A protein surface that mixes charged and greasy side chains poses an awkward chemical problem. A binder has to cover the greasy parts while replacing the water it strips from the polar ones. The site here, on an ASCH domain-containing protein from Bacillaceae, is such a mixture, with lysines and arginines alongside aromatic and aliphatic residues. Every structure and binding outcome below is a computed prediction, not a laboratory measurement.

The target sequence, possibly one domain of the protein: MINRYERIEKMGKDGTENKPIKLKEIKQLVTRQDDVAKVIKGEKTAVRRSNQFANVGDTFELQGVTLEVTHVYRQSLKEVTDADAIKEGYKDLAAYKRAISAIHGGMDWNPKLKVWVHEFKLI

The starting design, a 93-residue minibinder: GEYTFILTFDNGKVVEVTEEVFDSKGPSLMGKIINAILDPIDDDEEVTVSVTIIDEDGNEVELEISISDKGIKIIKVKSPEELEEFLKNWDWD

Computed backbone of the complex, before any changes:
């Protein structure tokens, strides 16, 4: 039996295909409760994800509050600044690095890694 | 414990690395996999990598990862169910 979540194949003209593991959608852009709280307070105006979740102009809701995506771009970790970390809701880059490391059991800050930045505003 | 990662890149390159993983196959595992993939490639190189992870006891986990301008996609996972959910739902944040 072909399981959609265990194998990935492209849809063909004439065949059964394994679907890719489903990636996140805009409703999954901000999910940790600490982050949701920061966004609702206006303290967090950006989130980084491994993939693109939204386009500029898209909207999403967090606990009845509506946000609009204002910028979407790709960024390598070597380019992340203190100003970027402040938009993520942290005091500075060192604090942001520690938080990401803690989430991932001590993951290194690899300068080659690229992430998708989504900036947003309350509307 | 000590884990062996066998990385087979879509250009035919095969890389074997050994890493110390201190907890069960949770949060730290994917970070080590991603670093092992990124180390041997150029900054903007796009790859699809078949990864076999062998833990200290000889248990195997298999996954296929694509790194491209679209992001990091977990294409396939063959592992115990609880670890599978973690790996396929992994994200930067």
């Amino acid at each position: 039996m072909i399981n959609r979540y265990e194998r990935i194949e492209k849809m063909g003209k004439d065949g059964t295909e394994n679907k890719p593991i489903k990636l996140k959608e805009i409703k999954q852009l901000v999910t940790r409760q600490d982050d949701v709280a920061k966004v609702i307070k206006g303290e967090k105006t950006a989130v980084r994800r491994s993939n693109q979740f939204a386009n500029v102009g898209d909207t999403f809701e967090l606990q009845g509050v509506t946000l609009e995506v204002t910028h979407v771009y790709r960024q390598s970790l070597k380019e992340v600044t203190d100003a970027d970390a402040i938009k993520e809701g942290y005091k500075d880059l060192a604090a942001y690095k520690r938080a990401i490391s803690a989430i991932h059991g001590g993951m290194d800050w690899n300068p080659k890694l690229k992430v998708w930045v989504h900036e947003f505003k309350l509307i | 414990g000590e884990y062996t990662f066998i990385l087979t890149f879509d250009n035919g390159k095969v890389v074997e690395v050994t890493e110390e993983v201190f907890d069960s196959k949770g949060p730290s595992l994917m970070g080590k996999i991603i670093n092992a993939i990124l180390d041997p490639i150029d900054d903007d190189e796009e790859v699809t990598v078949s990864v076999t992870i062998i833990d200290e006891d000889g248990n195997e986990v298999e996954l296929e990862i694509s790194i491209s301008d679209k992001g990091i996609k977990i294409i396939k996972v063959k592992s115990p169910e609880e670890l599978e959910e973690f790996l396929k739902n992994w994200d930067w944040d």

In the starting model, the binder's first helix runs along the target's His104 and the loop that follows it. In the binder's tail, Trp92 nestles among the target's Leu77, Ile100, Met107, Trp109, Leu113 and Val115. Each candidate is built from, and compared with, the best design so far, called the parent sequence.

Grafting Leu38Phe+Asp44Tyr+Asp69Glu+Trp90Phe onto the parent sequence greatly loosens its predicted grip. Phe38, in the first helix, touches the same target residues as leucine but loses a backbone hydrogen bond to Lys112. Among the binder's loop residues, Tyr44 gives up the salt bridge to the target's Lys114, and Phe90, lacking tryptophan's ring NH, loses the hydrogen bond to His104. Glu69 gains a backbone bond to the target's Arg74, but the binder moves, and the blame cannot be pinned on one change.

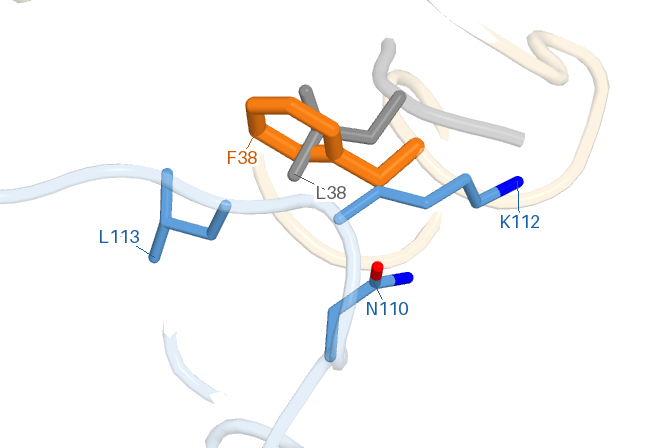
Leu38Phe beside the target's Asn110, Lys112 and Leu113, with the old side chain gray, the new one orange and target residues blue. In every panel, a dashed line is a polar contact in that particular model; a bond that most other predictions lack is treated as absent in the text.

Once Pro27Asn+Ser28Asn+Ile75Lys+Asp93Gln is introduced, the design is predicted to be a much weaker binder. In the first helix, Asn27 only grazes the target's His104, where proline rested firmly, while Asn28 adds a hydrogen bond to Gly105. Lys75, on a binder strand, reaches the target's Asn18 and Ile21. At the binder's tip, Gln93 trades a salt bridge with the target's Arg32 for hydrogen bonds to Glu88 and Tyr96. These mixed gains and losses do not explain so large a drop.

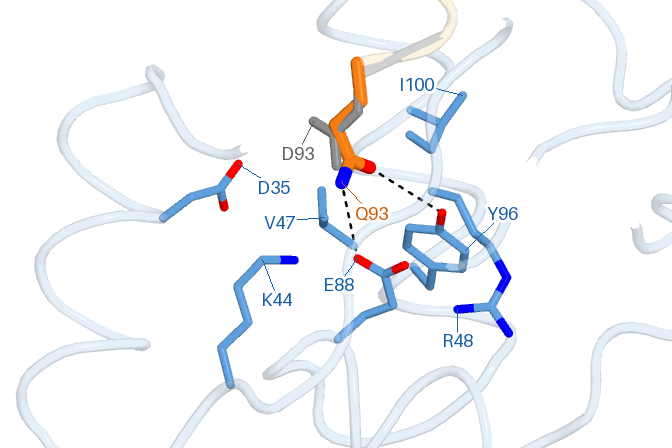
Asp93Gln with target residues including Asp35, Arg48, Glu88, Tyr96 and Ile100.

Pro27Glu renders the binder stickier toward the target in the model. The glutamate merely brushes the target's His104 and Gly105, less contact than proline made, although the binder's Asp91 gains a backbone hydrogen bond to His104. The benefit may be indirect, since the new side chain's contacts do not account for it. Glu27 is carried forward.

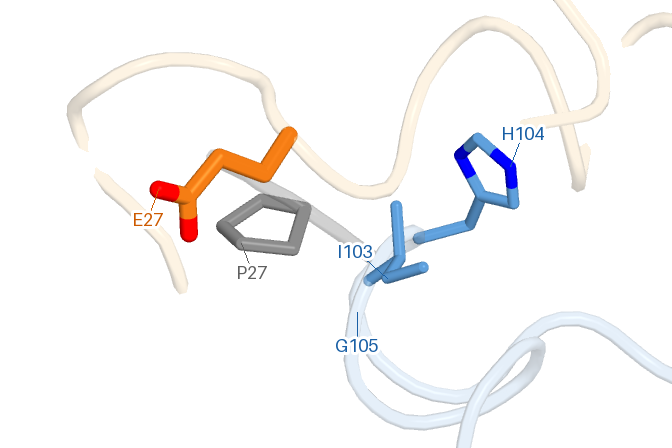
Pro27Glu beside the target's Ile103, His104 and Gly105.

Asn35Asp+Leu38Thr+Glu60Met+Lys70Phe makes predicted binding far weaker, and the model cannot place the binder reliably. In the parent's first helix, Asn35 hydrogen-bonds to the target's Asn110, and Leu38 lies against Asn110, Lys112 and Leu113. Aspartate cannot donate a hydrogen bond as asparagine can, and threonine offers less greasy surface, so either could contribute. The binder's Lys70 had a backbone bond to the target's Trp116, while Glu60 had no lasting contact.

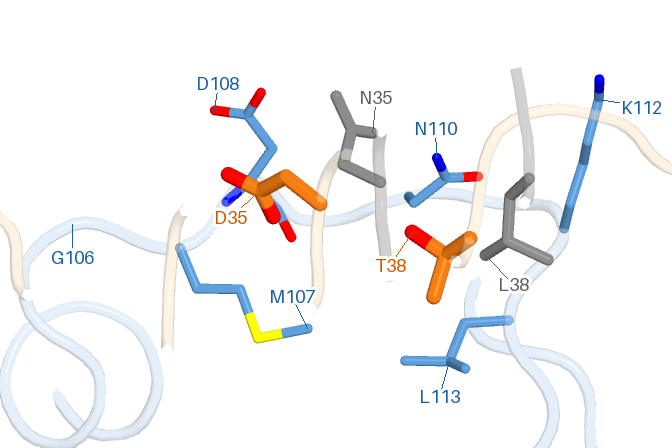
Leu38Thr and Asn35Asp laid onto the parent's pose, near the target's Met107, Asp108, Asn110, Lys112 and Leu113.

The outcome of Asp39Ser+Asp44Asn+Glu84Asp+Asp91Asn is a large predicted loss of binding, again without a trustworthy placement. Position 84 lies off the interface, but the binder's Asp39 had a backbone bond to the target's Lys112, Asp44 paired with Lys114, and Asp91 sat against Arg49 and Ser50. Removing negative charge beside these basic residues is a plausible cause.

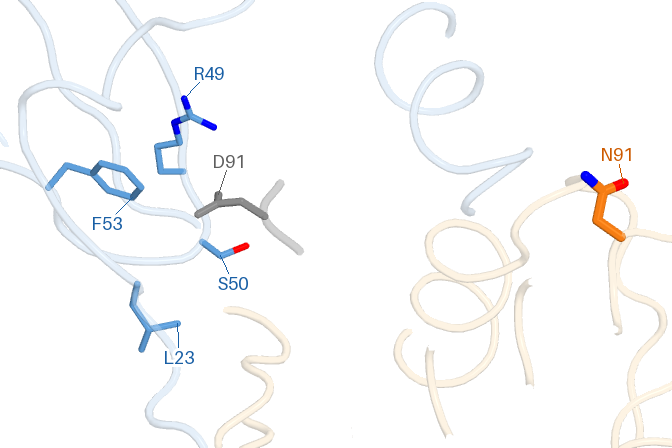
Asp91Asn laid onto the parent's pose, with the target's Leu23, Arg49, Ser50 and Phe53.

With Asp44Asn+Asp69Ser+Lys73Pro+Lys88Phe, the binder is expected to grip much worse. Asn44 reduces the salt bridge with the target's Lys114 to a neutral hydrogen bond, while Ser69 keeps the backbone bond to Arg74. Pro73 loses contact with the target's Leu23 and puts a residue with no backbone NH into a strand. Phe88, in the second helix, finds the target's Lys19, but the binder repositions and loses backbone bonds to Trp116 and Arg32.

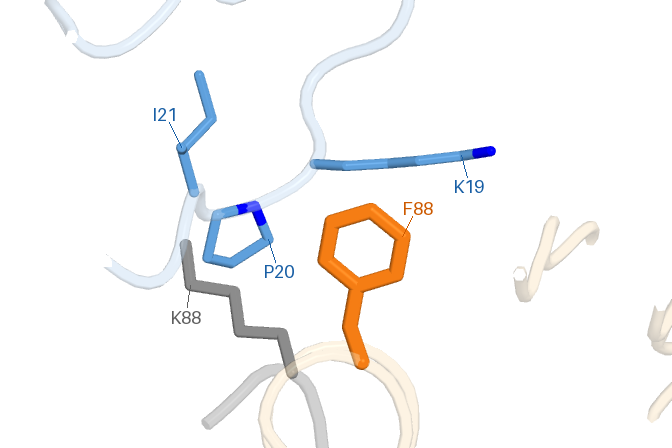
Lys88Phe beside the target's Lys19, Pro20 and Ile21.

Grafting Asp39Thr onto the parent sequence sharply loosens its computed grip, leaving no dependable bound arrangement. This aspartate in the first helix bonded to the target's Lys112 through the backbone, which threonine could also do, so the contacts give no clear answer. The lost charge near a lysine may matter, as may the poor fit of a beta-branched residue in a helix.

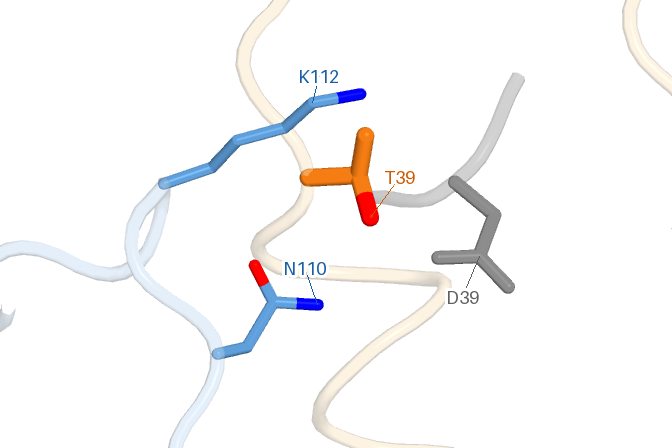
Asp39Thr laid onto the parent's pose, beside the target's Asn110 and Lys112.

Once Ile72His is introduced, the design becomes a far weaker binder in the prediction, and its position is uncertain. Ile72 sits on a binder strand, leaning on the target's Ser50 and making a backbone bond to Asn51. Isoleucine suits strands, and a flat, polar imidazole probably reproduces neither its packing nor its support for that backbone geometry.

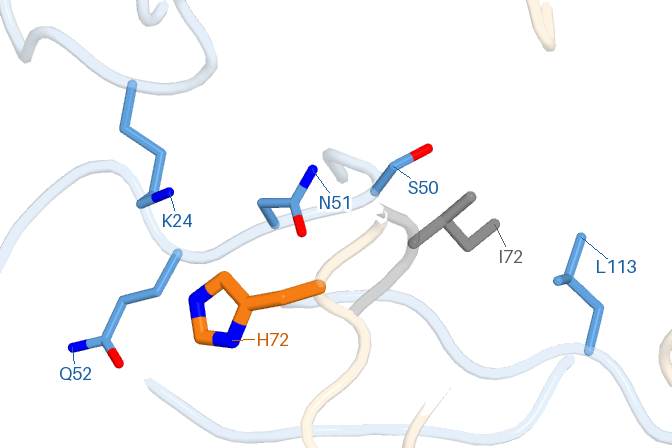
Ile72His laid onto the parent's pose, with the target's Lys24, Ser50, Asn51, Gln52 and Leu113.

Trp90Thr renders the binder much less sticky in the model, which finds no convincing way to seat it. In the parent's tail, Trp90 covers the target's His104 and Met107 and hydrogen-bonds to the histidine. Threonine is probably too small to fill that space.

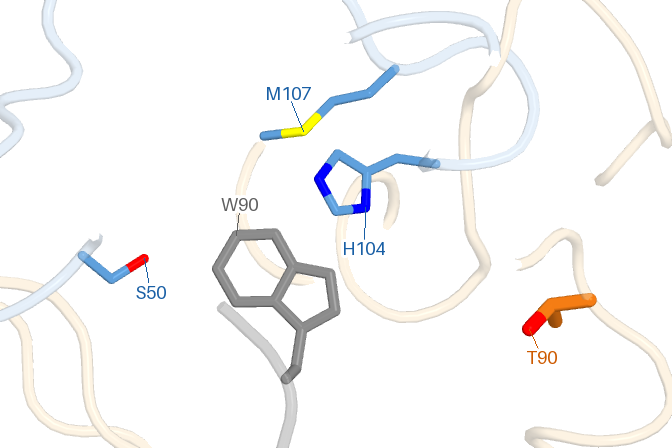
Trp90Thr laid onto the parent's pose, with the target's Ser50, His104 and Met107.

Asn35Tyr makes predicted binding far weaker. Where asparagine simply hydrogen-bonded to the target's Asn110, tyrosine spreads from the first helix across Met107, Asp108, Asn110 and Leu113, and bonds to the loop's backbone. But the binder is displaced, with its Leu38 leaving the target's Asn110 and Lys112 and its Ile72 leaving Ser50. The larger ring seems to win its contacts at the expense of others.

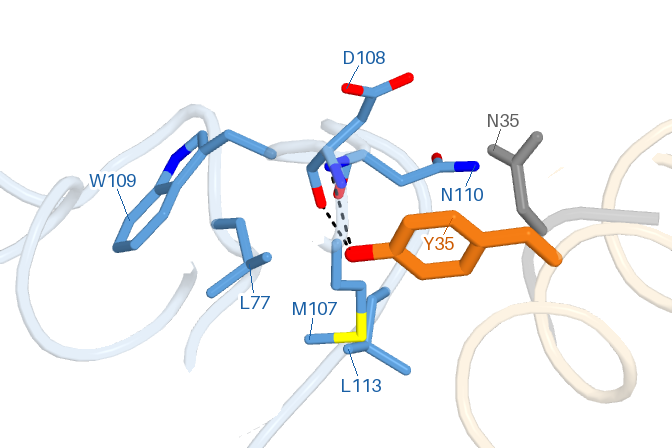
Asn35Tyr among target residues including Met107, Asp108, Asn110 and Leu113.

The outcome of Ile41Leu+Asp44Ser+Asp69Ala+Glu82Val is a steep loss of computed binding. The binder's loop residues Leu41 and Ala69 keep their backbone bonds to the target's Lys112 and Arg74, and position 82 stays off the interface. Short, neutral Ser44 no longer engages the target's Lys114, and the binder settles differently. The missing salt bridge is the obvious suspect, though it is not tested alone.

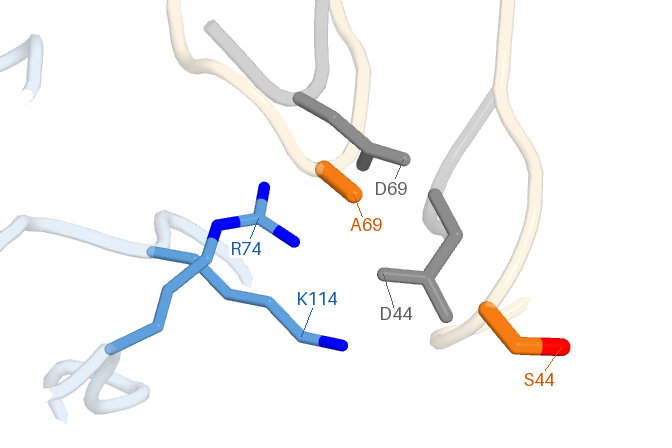
Asp69Ala and Asp44Ser with the target's Arg74 and Lys114.

With Gly31Ser+Lys70Glu+Lys76Glu+Trp90Phe, the binder is predicted to grip far worse. Ser31, in the first helix, makes fuller contact with the target's Met107 than glycine did. Glu70 keeps the backbone bond to the target's Trp116 despite the charge reversal, and position 76 remains out of contact. Phe90 again loses the target's Met107 and the hydrogen bond to His104 as the binder shifts, which casts suspicion on phenylalanine without isolating it.

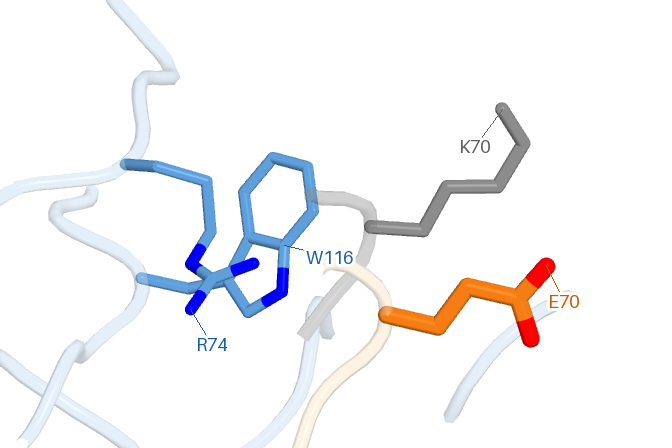
Lys70Glu beside the target's Arg74 and Trp116.

Grafting Pro40Ala+Ile67Phe+Ile75Leu+Asp93Gln onto the parent sequence improves its predicted grip. Positions 40, 67 and 75 make no sustained target contact before or after. Gln93 gives up the salt bridge to the target's Arg32 but lies against Arg32 and Arg49, makes a backbone bond to His104, and removes a negative side chain from near Asp35 and Glu88. Elsewhere, the binder's Glu27 now hydrogen-bonds to the target's His104 and its Ile34 meets Met107, while Trp90 loses its His104 bond and Met107 contact.

Relief of charge repulsion may help, but Asp93Gln also appeared in a much weaker candidate, so it cannot take the credit alone. All four changes are carried forward.

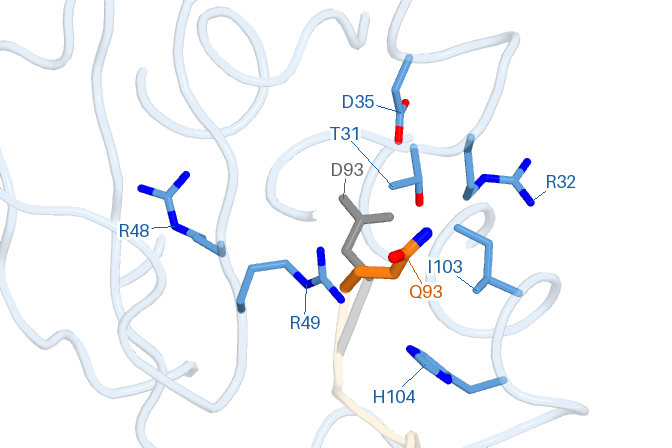
Asp93Gln with target residues including Arg32, Asp35, Arg49 and His104.

Once Ile41Lys+Glu84Asp+Lys88Gly+Gln93Leu is introduced, the design is a weaker binder in the model. Lys41 keeps the backbone bond to the target's Lys112, and Asp84 and Gly88 make no lasting contact, though glycine may destabilize the second helix. Leu93 stays against the target's Arg32 but swaps Arg49 for Ile103 and His104. The binder also moves, and its Trp92 loses a backbone bond to the target's Ser50, which may outweigh the new packing.

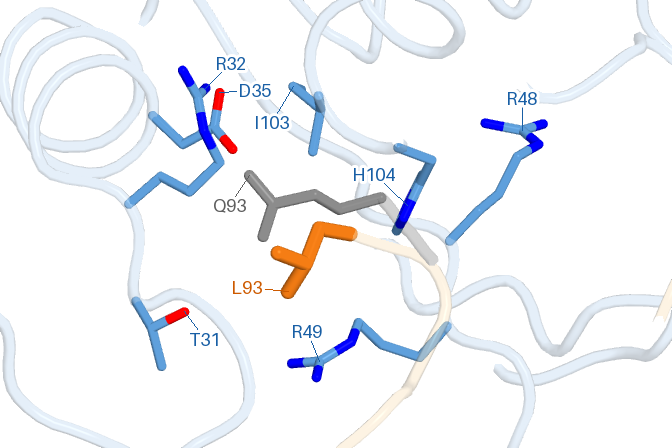
Gln93Leu with target residues including Arg32, Arg49, Ile103 and His104.

Ile34Ser+Leu38Phe+Asp69Arg+Trp92Phe renders the binder far less sticky by prediction, with no reliable placement. Phenylalanine would fill less of the target's hydrophobic pocket than the binder's Trp92 does. Ser34 removes a greasy partner for the target's Met107, Phe38 adds bulk near Asn110 and Leu113, and Arg69 puts a positive charge beside Arg74. Any of these could contribute.

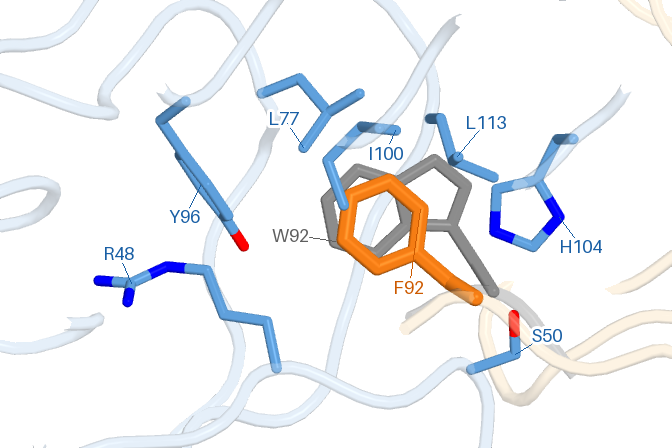
Trp92Phe laid onto the parent's pose, with target residues including Leu77, Tyr96, Ile100 and Leu113.

Ser28Pro+Gly31Ser+Asp42Glu+Leu75Ile makes predicted binding about the same. In the first helix, Pro28 rests on the target's Gly105 as serine did, and Ser31 adds a hydrogen bond to the His104 backbone and closer contact with Met107. Glu42 loses a faint touch with the target's Lys112, and Ile75 gains one with Ile21. These adjustments bring no clear net benefit, so the parent sequence stays.

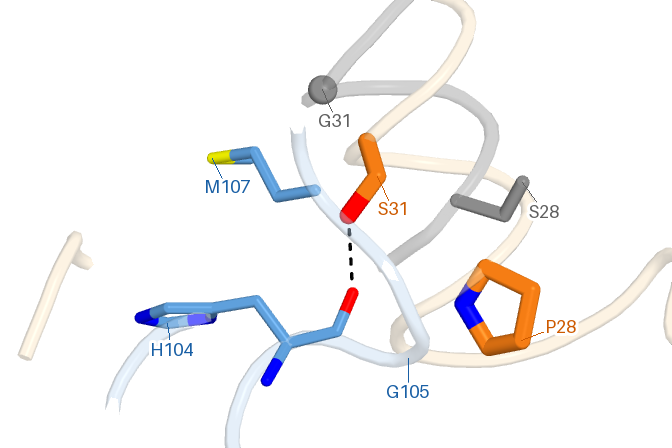
Ser28Pro and Gly31Ser beside the target's His104, Gly105 and Met107.

The best design overall carries Pro27Glu+Pro40Ala+Ile67Phe+Ile75Leu+Asp93Gln. It is predicted to bind far better than the start, and its interface is modelled with confidence.

The final sequence: GEYTFILTFDNGKVVEVTEEVFDSKGESLMGKIINAILDAIDDDEEVTVSVTIIDEDGNEVELEISFSDKGIKILKVKSPEELEEFLKNWDWQ

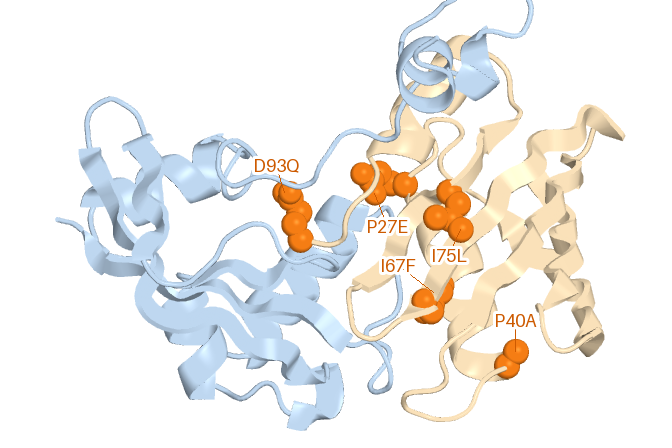
The final complex, with the target pale blue, the binder pale orange and side chains that differ from the start as orange spheres.

For this target, the predictions favor a binder with large aromatics in its tail: Trp92 in the hydrophobic pocket and Trp90 against the target's His104. Along the first helix, they favor Glu27 near His104, aliphatic Ile34 and Leu38 against Met107 and Leu113, and compact, polar Asn35 and Asp39 beside Asn110. Ile72 holds a binder strand against the target's Ser50 and Asn51.

Around that core, the models favor aspartates facing the target's basic residues, with Asp43 at Lys78, Asp44 at Lys114 and Asp91 at Lys24 and Arg49. Neutral Gln93 suits the tip in the final context. The support for these charges, and for positions 34, 38 and 92, comes from contacts and combined changes. Single changes give firmer warnings against tyrosine at 35, threonine at 39 or 90, and histidine at 72. The predictions also discourage adding contacts that unseat the ones already in place.